A tyrosine on one strand of this target, a glutaredoxin from Caudoviricetes, marked a site where aromatic side chains lay alongside several acidic ones. The binder was a nanobody (VHH), and the question was which side chains suited that mixed surface. All structures and changes in binding described here were computed, and none was checked by experiment.

Target sequence: MKDEFLIYSKVGCGYCDKLAALMSQHNIPHTKLTLGEDYTIDDFVEKFGRTTFPRVLFNEELVGGMRETAQYLVKHGYVTK

Starting nanobody: EVQLVESGGGLVQAGGSLGLSCSASGLTIGNNINGWYRQAPGKQREFVARILPGGTTNYADTVKGRFTISRDNAKNTVYLQMNSLKPEDTAVYYCSSLKVFKAKYWGQGTLVTVSS

The predicted pose of the binder on its target:
Amino acid sequence: MKDEFLIYSKVGCGYCDKLAALMSQHNIPHTKLTLGEDYTIDDFVEKFGRTTFPRVLFNEELVGGMRETAQYLVKHGYVTK
Amino acid sequence: EVQLVESGGGLVQAGGSLGLSCSASGLTIGNNINGWYRQAPGKQREFVARILPGGTTNYADTVKGRFTISRDNAKNTVYLQMNSLKPEDTAVYYCSSLKVFKAKYWGQGTLVTVSS
């Protein structure tokens, strides 16, 4: 199994938690990574620039933040609504 | 082509020990977050253990004190030593390797059966 969403998160990120919960609810494979545990702020800025949480990758492609990821999930049939 | 291949699964009596290996090819595990997960019949896959590039380890509460994750960068291999096994540990065990800021890769699994 190789298709998995990567959610770049931090402690206290409400949108990050909501997105992870949505994916779990729909059995969508994902991994939530946490600032300070799995990566540094410098690594985050180097990869994504100065931006907000969450950032989401799928198969090495940037999906975006919460809004873009929710749209992606609907568009690609992971979630109906 | 990236491949992760688990080995070492089998049948063991409760209270026994078993060592799992995960050999990687097509990627270098040393800078990845490497982990073990398991899936029992009828259940969702659950986290077991992980080891970060710096050597920090994390374990699920259900296995703390009994399981030890390690890696050998020269052999490009991740290990899971499982001690004090219980019937509840029966599952297919999967290794994973996460290349931070790229992708997460999975092995095909090895079955561990713990008899009472």
């Amino acid at each position: 199994m190789k298709d998995e969403f990567l959610i770049y998160s931090k402690v206290g990120c409400g949108y990050c938690d909501k997105l992870a919960a949505l994916m779990s609810q729909h059995n969508i494979p994902h991994t939530k990574l946490t600032l300070g545990e799995d990566y540094t702020i410098d690594d985050f800025v180097e990869k994504f620039g100065r931006t907000t949480f969450p950032r989401v990758l799928f198969n090495e492609e940037l999906v975006g933040g919460m809004r873009e990821t929710a749209q992606y999930l609907v568009k690609h049939g992971y979630v109906t609504k | 082509e990236v491949q992760l291949v688990e080995s070492g699964g089998g049948l063991v009596q409760a209270g026994g020990s078993l060592g799992l290996s995960c050999s990687a090819s097509g990627l270098t595990i040393g800078n990845n977050i490497n982990g073990w997960y398991r899936q029992a019949p009828g259940k969702q896959r659950e986290f077991v253990a992980r080891i970060l590039p710096g050597g920090t380890t994390n374990y699920a509460d259900t296995v703390k004190g009994r399981f030890t994750i390690s890696r050998d960068n020269a052999k490009n291999t991740v290990y899971l030593q499982m001690n004090s096994l219980k019937p509840e540990d029966t599952a297919v065990y999967y290794c994973s390797s996460l290349k931070v800021f790229k992708a997460k890769y999975w092995g095909q699994g090895t079955l561990v059966t713990v008899s009472s």

Residues are numbered sequentially along each chain, without an antibody numbering scheme. In the starting model, the nanobody's CDR3 residue F101 lay against the target's Y8, Y39, D43, F44, K47 and F48, and its backbone hydrogen-bonded to Y8. In the same loop, L98 rested on target L6 and L33, and K104 formed a salt bridge with target E4. From CDR2, R50 paired with target D38. Each round was built on the best design so far and compared with it.

Round 1 tested T56Y+K102G+K104R, and predicted binding improved. Position 56 in CDR2 had no steady contact before or after. In CDR3, G102 gave up most of the lysine's contact with target E60, while R104 only grazed target M1 and E60, losing the links to E4 and T31. The pose shifted, bringing binder I33 and L52 onto target L33 and costing the R50 salt bridge and the F101 backbone hydrogen bond. No single mutation could be credited, and all three were carried forward.

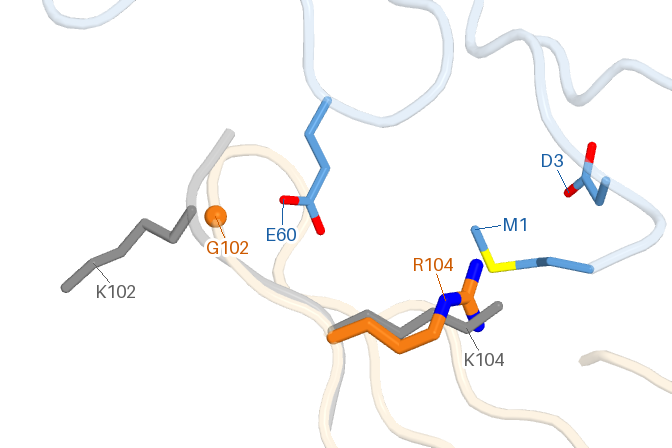
K104R and K102G near target M1, D3 and E60, with the old binder laid onto the new pose, old side chains gray, new ones orange and target residues blue. Throughout, dashed lines are the polar contacts of just the one model drawn; the text follows the consensus of the predictions, so the two can differ.

After L52S in round 2, the binder showed a gain in predicted affinity. This CDR2 leucine had lain against target T31, L33 and D38, whereas the serine hydrogen-bonded to the backbone of E37. The pose moved again: binder P53 and G54 lost contacts, but R50 regained its salt bridge with target D38 and Y56 settled on target E37. A small polar residue probably suited this acidic loop better and left room for its neighbours. S52 was kept.

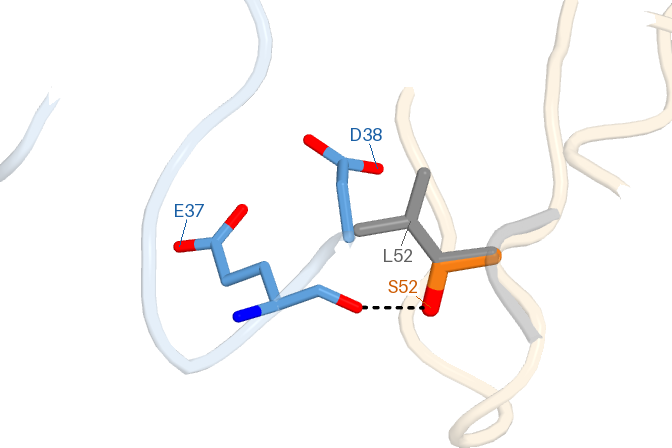
L52S beside target E37 and D38, with the old binder laid onto the new pose.

By the model's reckoning, the R50Y variant of round 3 was a far weaker binder than the best design so far. The tyrosine hydrogen-bonded to the backbone of target K32, but the salt bridge with D38 was gone, as was binder I33's contact with D38. In this pose, a neutral ring seemed a poor substitute for a positive charge facing the aspartate. R50 stayed.

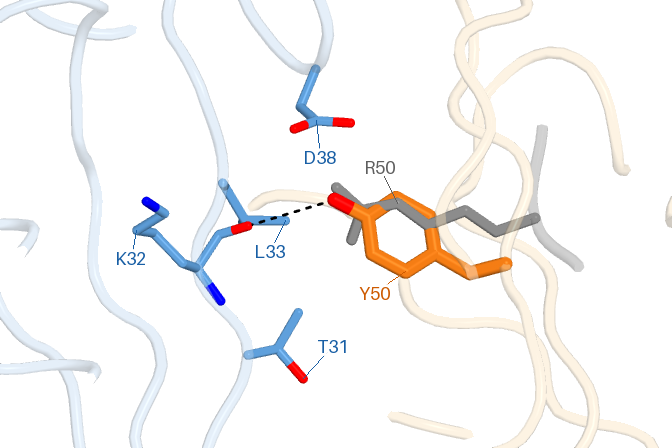
R50Y with target T31, K32, L33 and D38.

Round 4 brought I33Y+F101Y+G102L, which seemed to hurt predicted binding badly. Beforehand, I33 in CDR1 had touched target L33 and D38, F101 had sat among Y8, D43, K47 and F48, and G102 had skimmed L6 and E60. The variant could not be placed reliably, so there were no new contacts to read. All three mutations added bulk, which made crowding plausible without singling out a cause. The set was dropped.

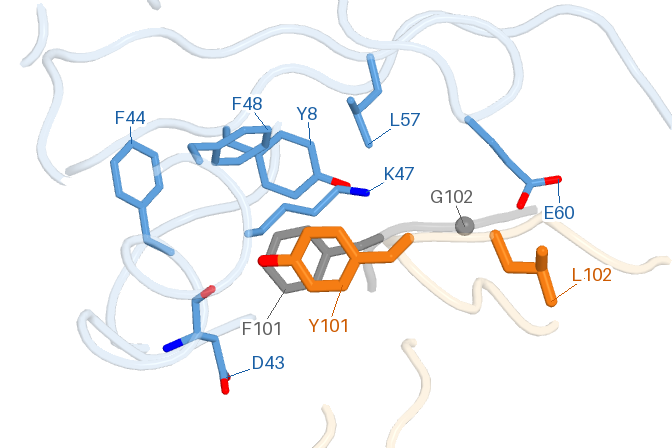
F101Y and G102L, laid onto the earlier design's pose, near target Y8, D43, F44, K47, F48, L57 and E60.

The mutation in round 5 was F101I, and computed binding worsened sharply. Isoleucine still reached target Y8 and K47 but lost D43 and F48. Binder V100 picked up contacts with target Y39 and D43, apparently too little to compensate. The pocket seemed to need the reach and flat face of a ring, which a shorter, branched side chain could not supply. F101 was retained.

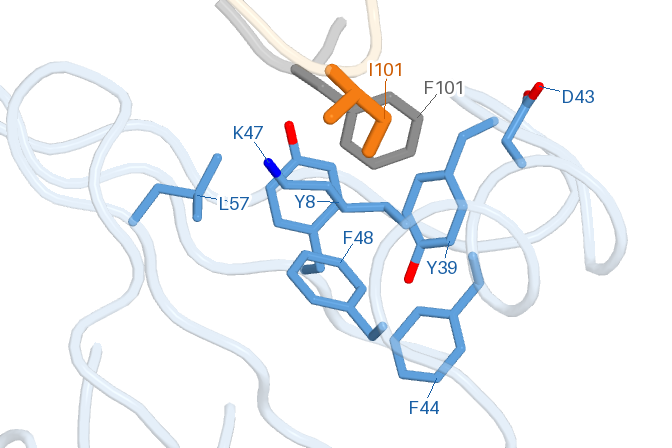
F101I among target Y8, Y39, D43, F44, K47, F48 and L57.

With Y105I in round 6, predicted affinity stayed about level with the best design so far. Neither side chain at this CDR3 position held a steady contact with the target, which probably explained the indifference. The mutation was not adopted.

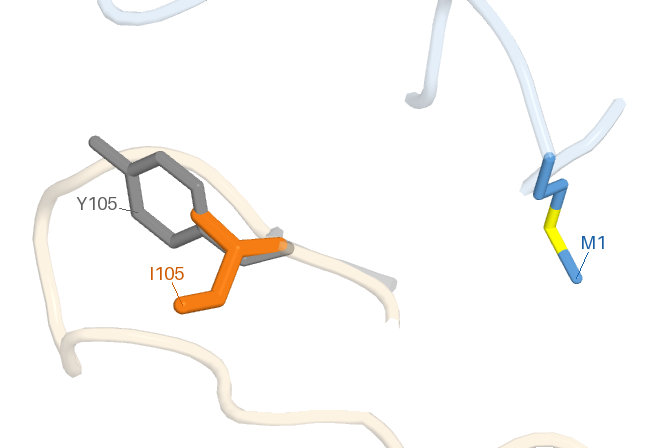
Y105I with target M1.

In round 7, the model rated V100G a much weaker binder and found no dependable pose for it. V100 had hydrogen-bonded to target Y8 through its backbone, which glycine could in principle also do. Valine restricts backbone motion, however, so removing its side chain may have loosened CDR3 just beside F101. The valine stayed.

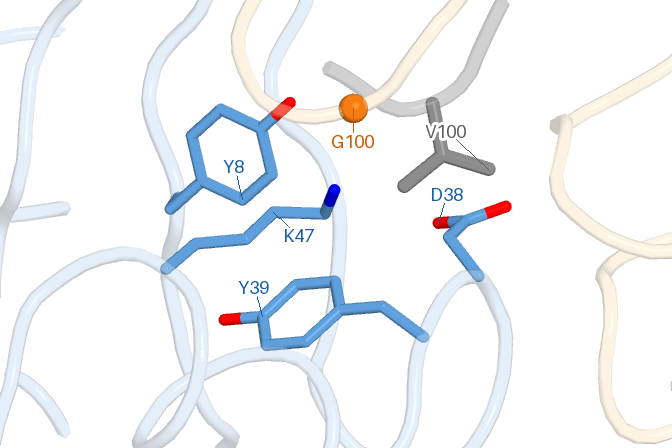
V100G near target Y8, D38, Y39 and K47.

Y56K+V100I+G102Y, in round 8, looked very damaging to predicted binding. The residues replaced had supplied the contact with target E37, the backbone hydrogen bond to Y8 and a light touch on L6 and E60, respectively. No trustworthy pose emerged, and the set was discarded. As in round 4, a large residue had replaced G102, although the accompanying mutations kept that from being more than a suspicion.

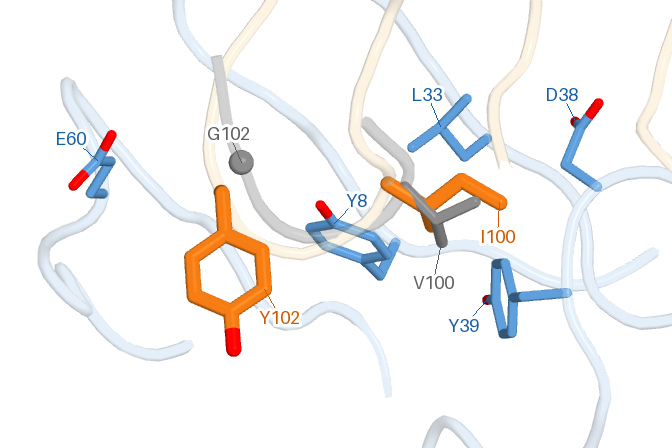
V100I and G102Y with target Y8, L33, D38, Y39 and E60.

Round 9 changed CDR2 with R50D+S52R+Y56D, and modelled binding worsened. D50 made no steady contact. R52 took over the salt bridge with target D38 and hydrogen-bonded to the backbone of K32, in place of the serine's bond to E37. D56 put a negative charge close to target E37, and binder I33 lost its contact with D38. Repulsion from the acidic loop may have outweighed the relocated salt bridge. None of the three was kept.

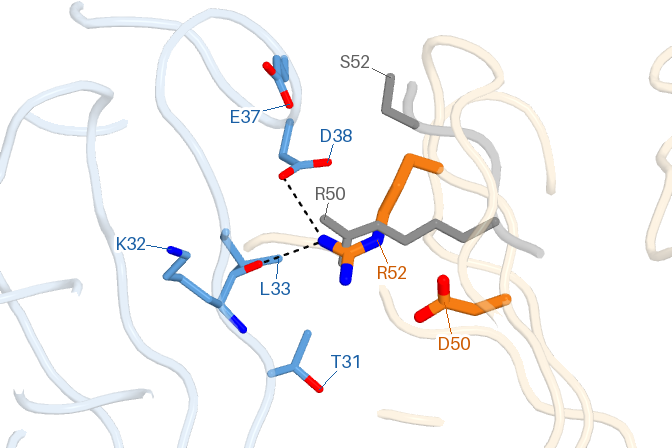
S52R and R50D facing target T31, K32, L33, E37 and D38.

After V100F in round 10, the binder showed a large loss of predicted affinity. The contacts did not explain it: the backbone hydrogen bond to target Y8 survived, and the ring added packing against Y8, Y39, D43 and K47. One possibility was that it competed for the surface F101 used. With both glycine and phenylalanine faring poorly, V100 remained.

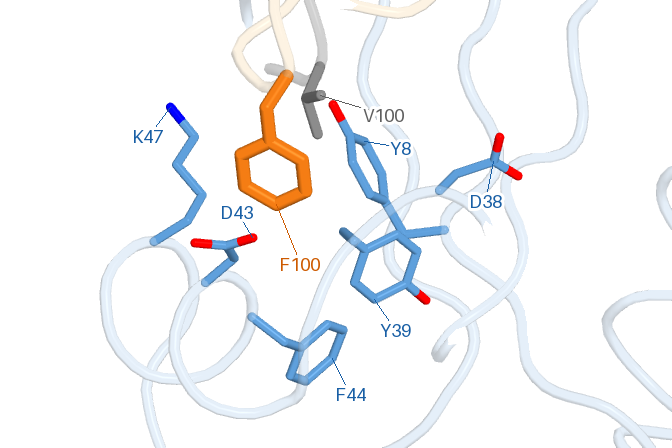
V100F against target Y8, D38, Y39, D43, F44 and K47.

The A103P variant of round 11 was, by the model's estimate, a stronger binder than the best design so far. Alanine at this CDR3 position had hardly reached target E60, while proline rested against it, and binder F101 gained a contact with target L57. Proline limits backbone rotation, so it may have held the loop in a shape that seated F101 more fully. P103 was carried forward.

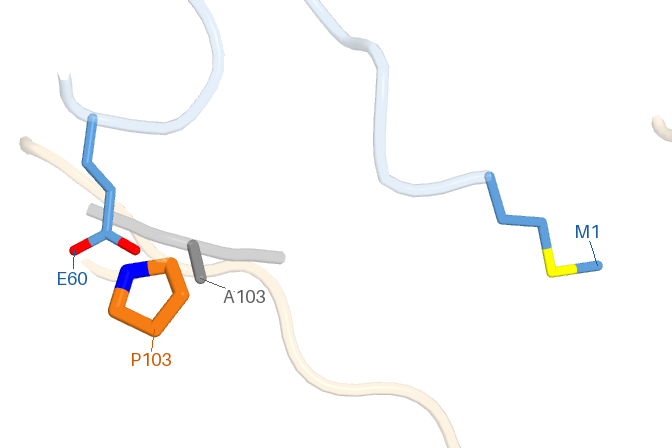
A103P next to target M1 and E60.

Round 12 tried Y56K+G102K+P103A, which appeared to hurt predicted binding severely and left the pose uncertain. It replaced the tyrosine on target E37, the proline on E60 and the glycine beside that proline. K102 and A103 had both been in the starting design, so neither ruled out docking in itself, but they may have fitted poorly with the shifted pose. The set was rejected.

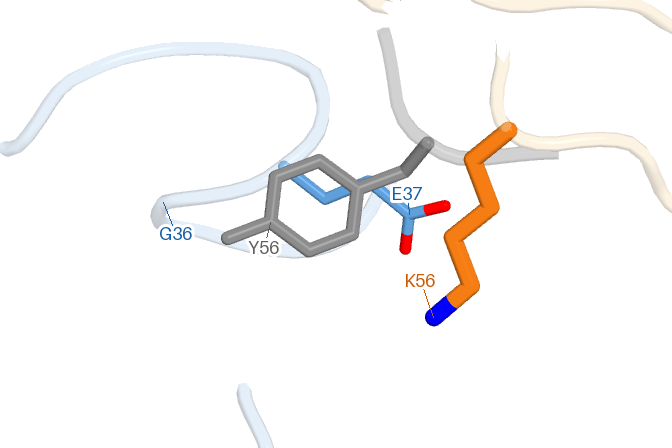
Y56K near target G36 and E37.

For I29V+Y56K+P103S in round 13, computed binding worsened. Position 29 in CDR1 had no steady contact either way. K56 stayed against target E37 and added a salt bridge, while S103 hydrogen-bonded to target E60 and binder S52 to D38. Despite these polar gains, F101 lost its contact with target L57. That fitted the idea that proline helped seat F101, though the combination could not prove it. The mutations were not retained.

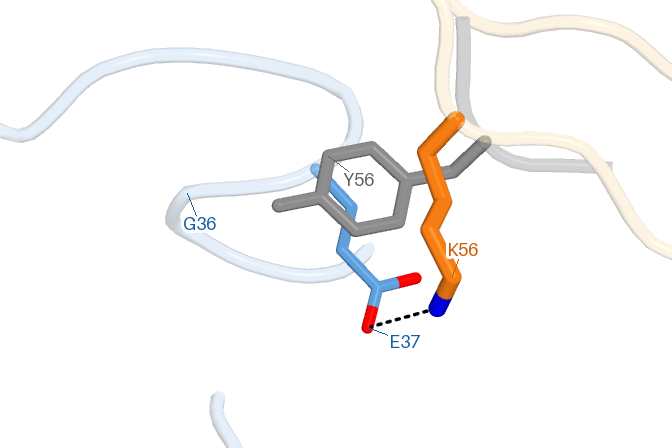
Y56K alongside target G36 and E37.

F101Y alone, in round 14, brought a loss in predicted affinity. Tyrosine kept the contacts with target Y8, D43, K47, F48 and L57 and added a hydrogen bond to the backbone of D43, so the contacts gave no obvious reason. Taking a hydroxyl out of water into a largely nonpolar pocket may have cost more than that bond returned. The drop was milder than with isoleucine, but phenylalanine stayed.

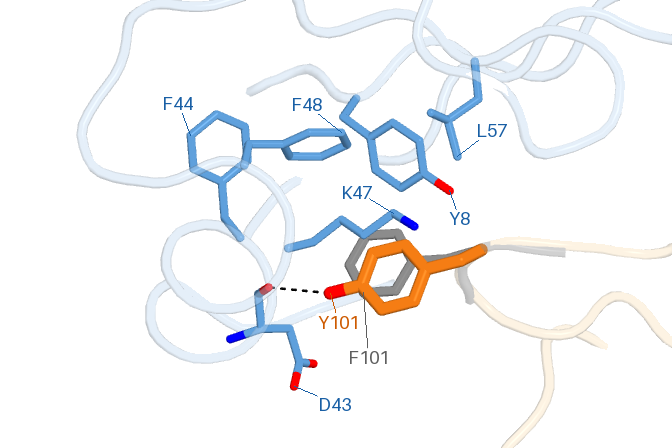
F101Y among target Y8, D43, F44, K47, F48 and L57.

The model judged L98N, in round 15, a far weaker binder and could not settle on a pose. The CDR3 leucine had lain against target L6. Asparagine is similar in size but polar, and probably made a poor partner for that hydrophobic strand residue. L98 was kept.

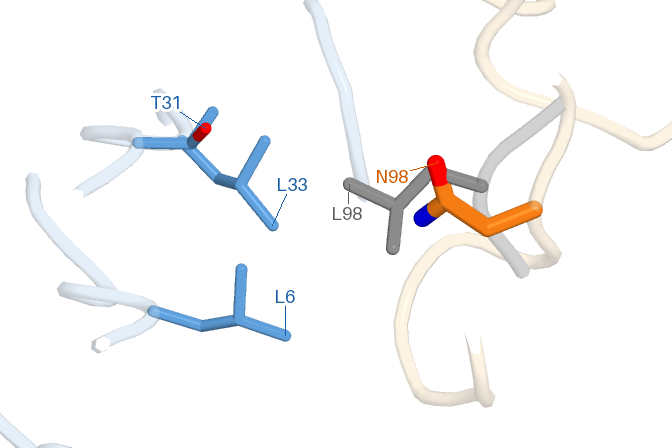
L98N, laid onto the earlier design's pose, near target L6, T31 and L33.

Y56R in round 16 seemed neutral for predicted binding. Arginine lay against target E37 as tyrosine had, and also formed a salt bridge with it. Exposed ion pairs often gain little because water already satisfies both charges, which may have been the case here. Y56 remained.

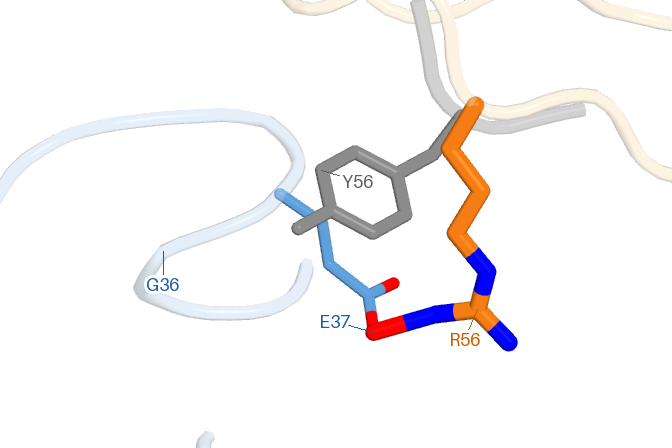
Y56R beside target G36 and E37.

Round 17 combined Y56L+V100I+F101Y, and modelled binding worsened. L56 kept the contact with target E37, and I100 preserved the backbone hydrogen bond to Y8 while also touching D43. Y101 again hydrogen-bonded to the backbone of target D43, but no longer reached F48 or L57. F101Y had been unfavourable alone and might have accounted for the drop, leaving the other two mutations unresolved. All three were set aside.

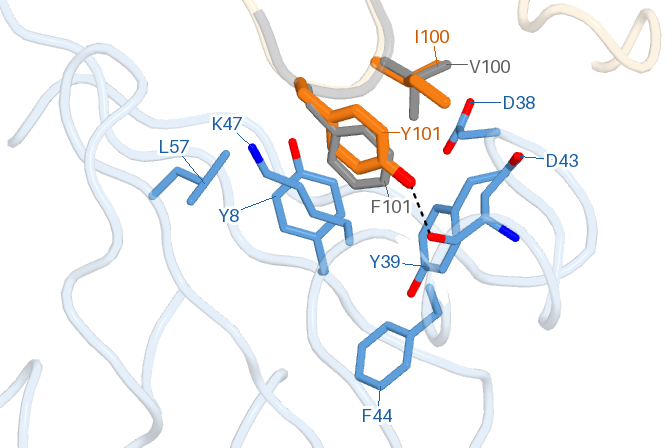
F101Y and V100I with target Y8, D38, Y39, D43, F44, K47 and L57.

After R104Y in round 18, the binder showed lower predicted affinity. By this stage R104 had a salt bridge with target E4 and a hydrogen bond to T31. Tyrosine hydrogen-bonded to both and lay against E4, and binder L98 gained a contact with target L33. The missing positive charge was the likeliest reason for the loss, and R104 stayed.

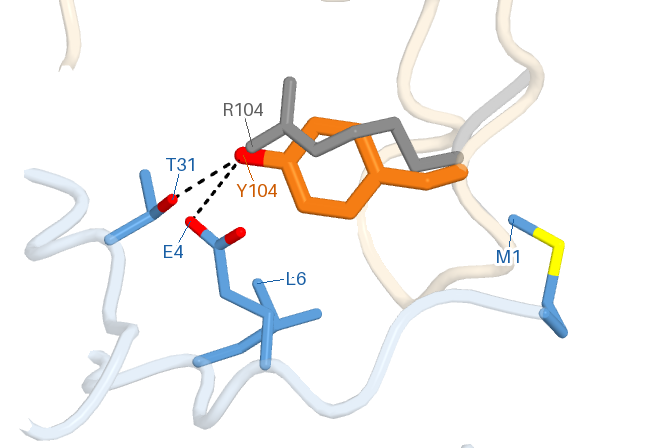
R104Y near target M1, E4, L6 and T31.

By the model's reckoning, L98W in round 19 made a much weaker binder, with no reliable pose. Tryptophan is largely hydrophobic, but it was probably too big for the space leucine occupied against target L6. Together with L98N, this suggested that both size and nonpolar character mattered here. The mutation was dropped.

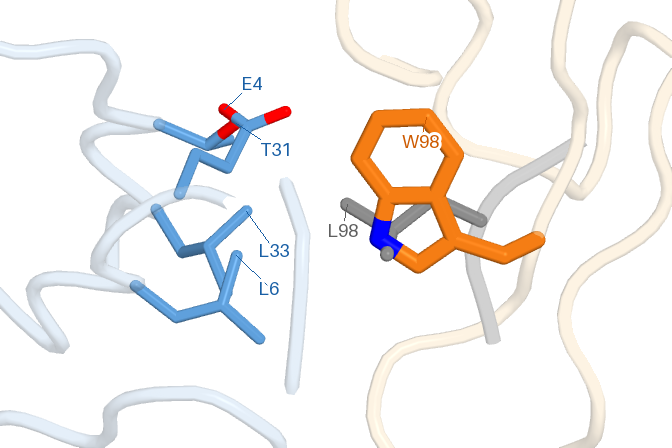
L98W, laid onto the earlier design's pose, near target E4, L6, T31 and L33.

The best design overall was the one from round 11, carrying L52S+T56Y+K102G+A103P+K104R. It was predicted to bind far better than the starting nanobody, and its interface was modelled with confidence.

Final nanobody: EVQLVESGGGLVQAGGSLGLSCSASGLTIGNNINGWYRQAPGKQREFVARISPGGYTNYADTVKGRFTISRDNAKNTVYLQMNSLKPEDTAVYYCSSLKVFGPRYWGQGTLVTVSS

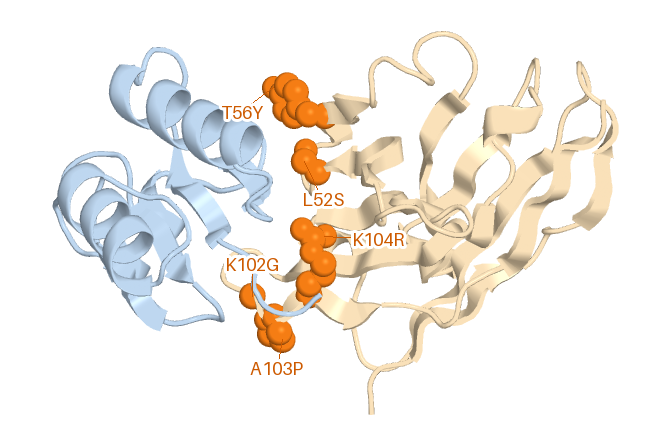
The whole final complex, with the target pale blue, the binder pale orange and side chains that differ from the start shown as orange spheres.

Taken together, the predictions favoured an interface centred on CDR3, with phenylalanine at binder position 101 among target Y8, D43, K47, F48 and L57. Around it they preferred valine at 100 with its backbone bonded to target Y8, a medium-sized hydrophobic residue at 98 against L6, and proline at 103 against E60. Glycine at 102 looked the safest choice, though it was never tested in isolation.

For the target's acidic residues, they favoured arginine at binder position 50 facing D38, arginine at 104 facing E4, and a small polar residue at 52 by the backbone of E37. Position 56 accepted tyrosine or arginine, and 105 tolerated isoleucine. The predictions argued against removing either of the charges at 50 and 104, putting a polar or oversized residue at 98, greatly changing the size of 100, or swapping the phenylalanine at 101 for isoleucine or tyrosine. More tentatively, they discouraged bulk at 102 and acidic side chains facing target E37 and D38.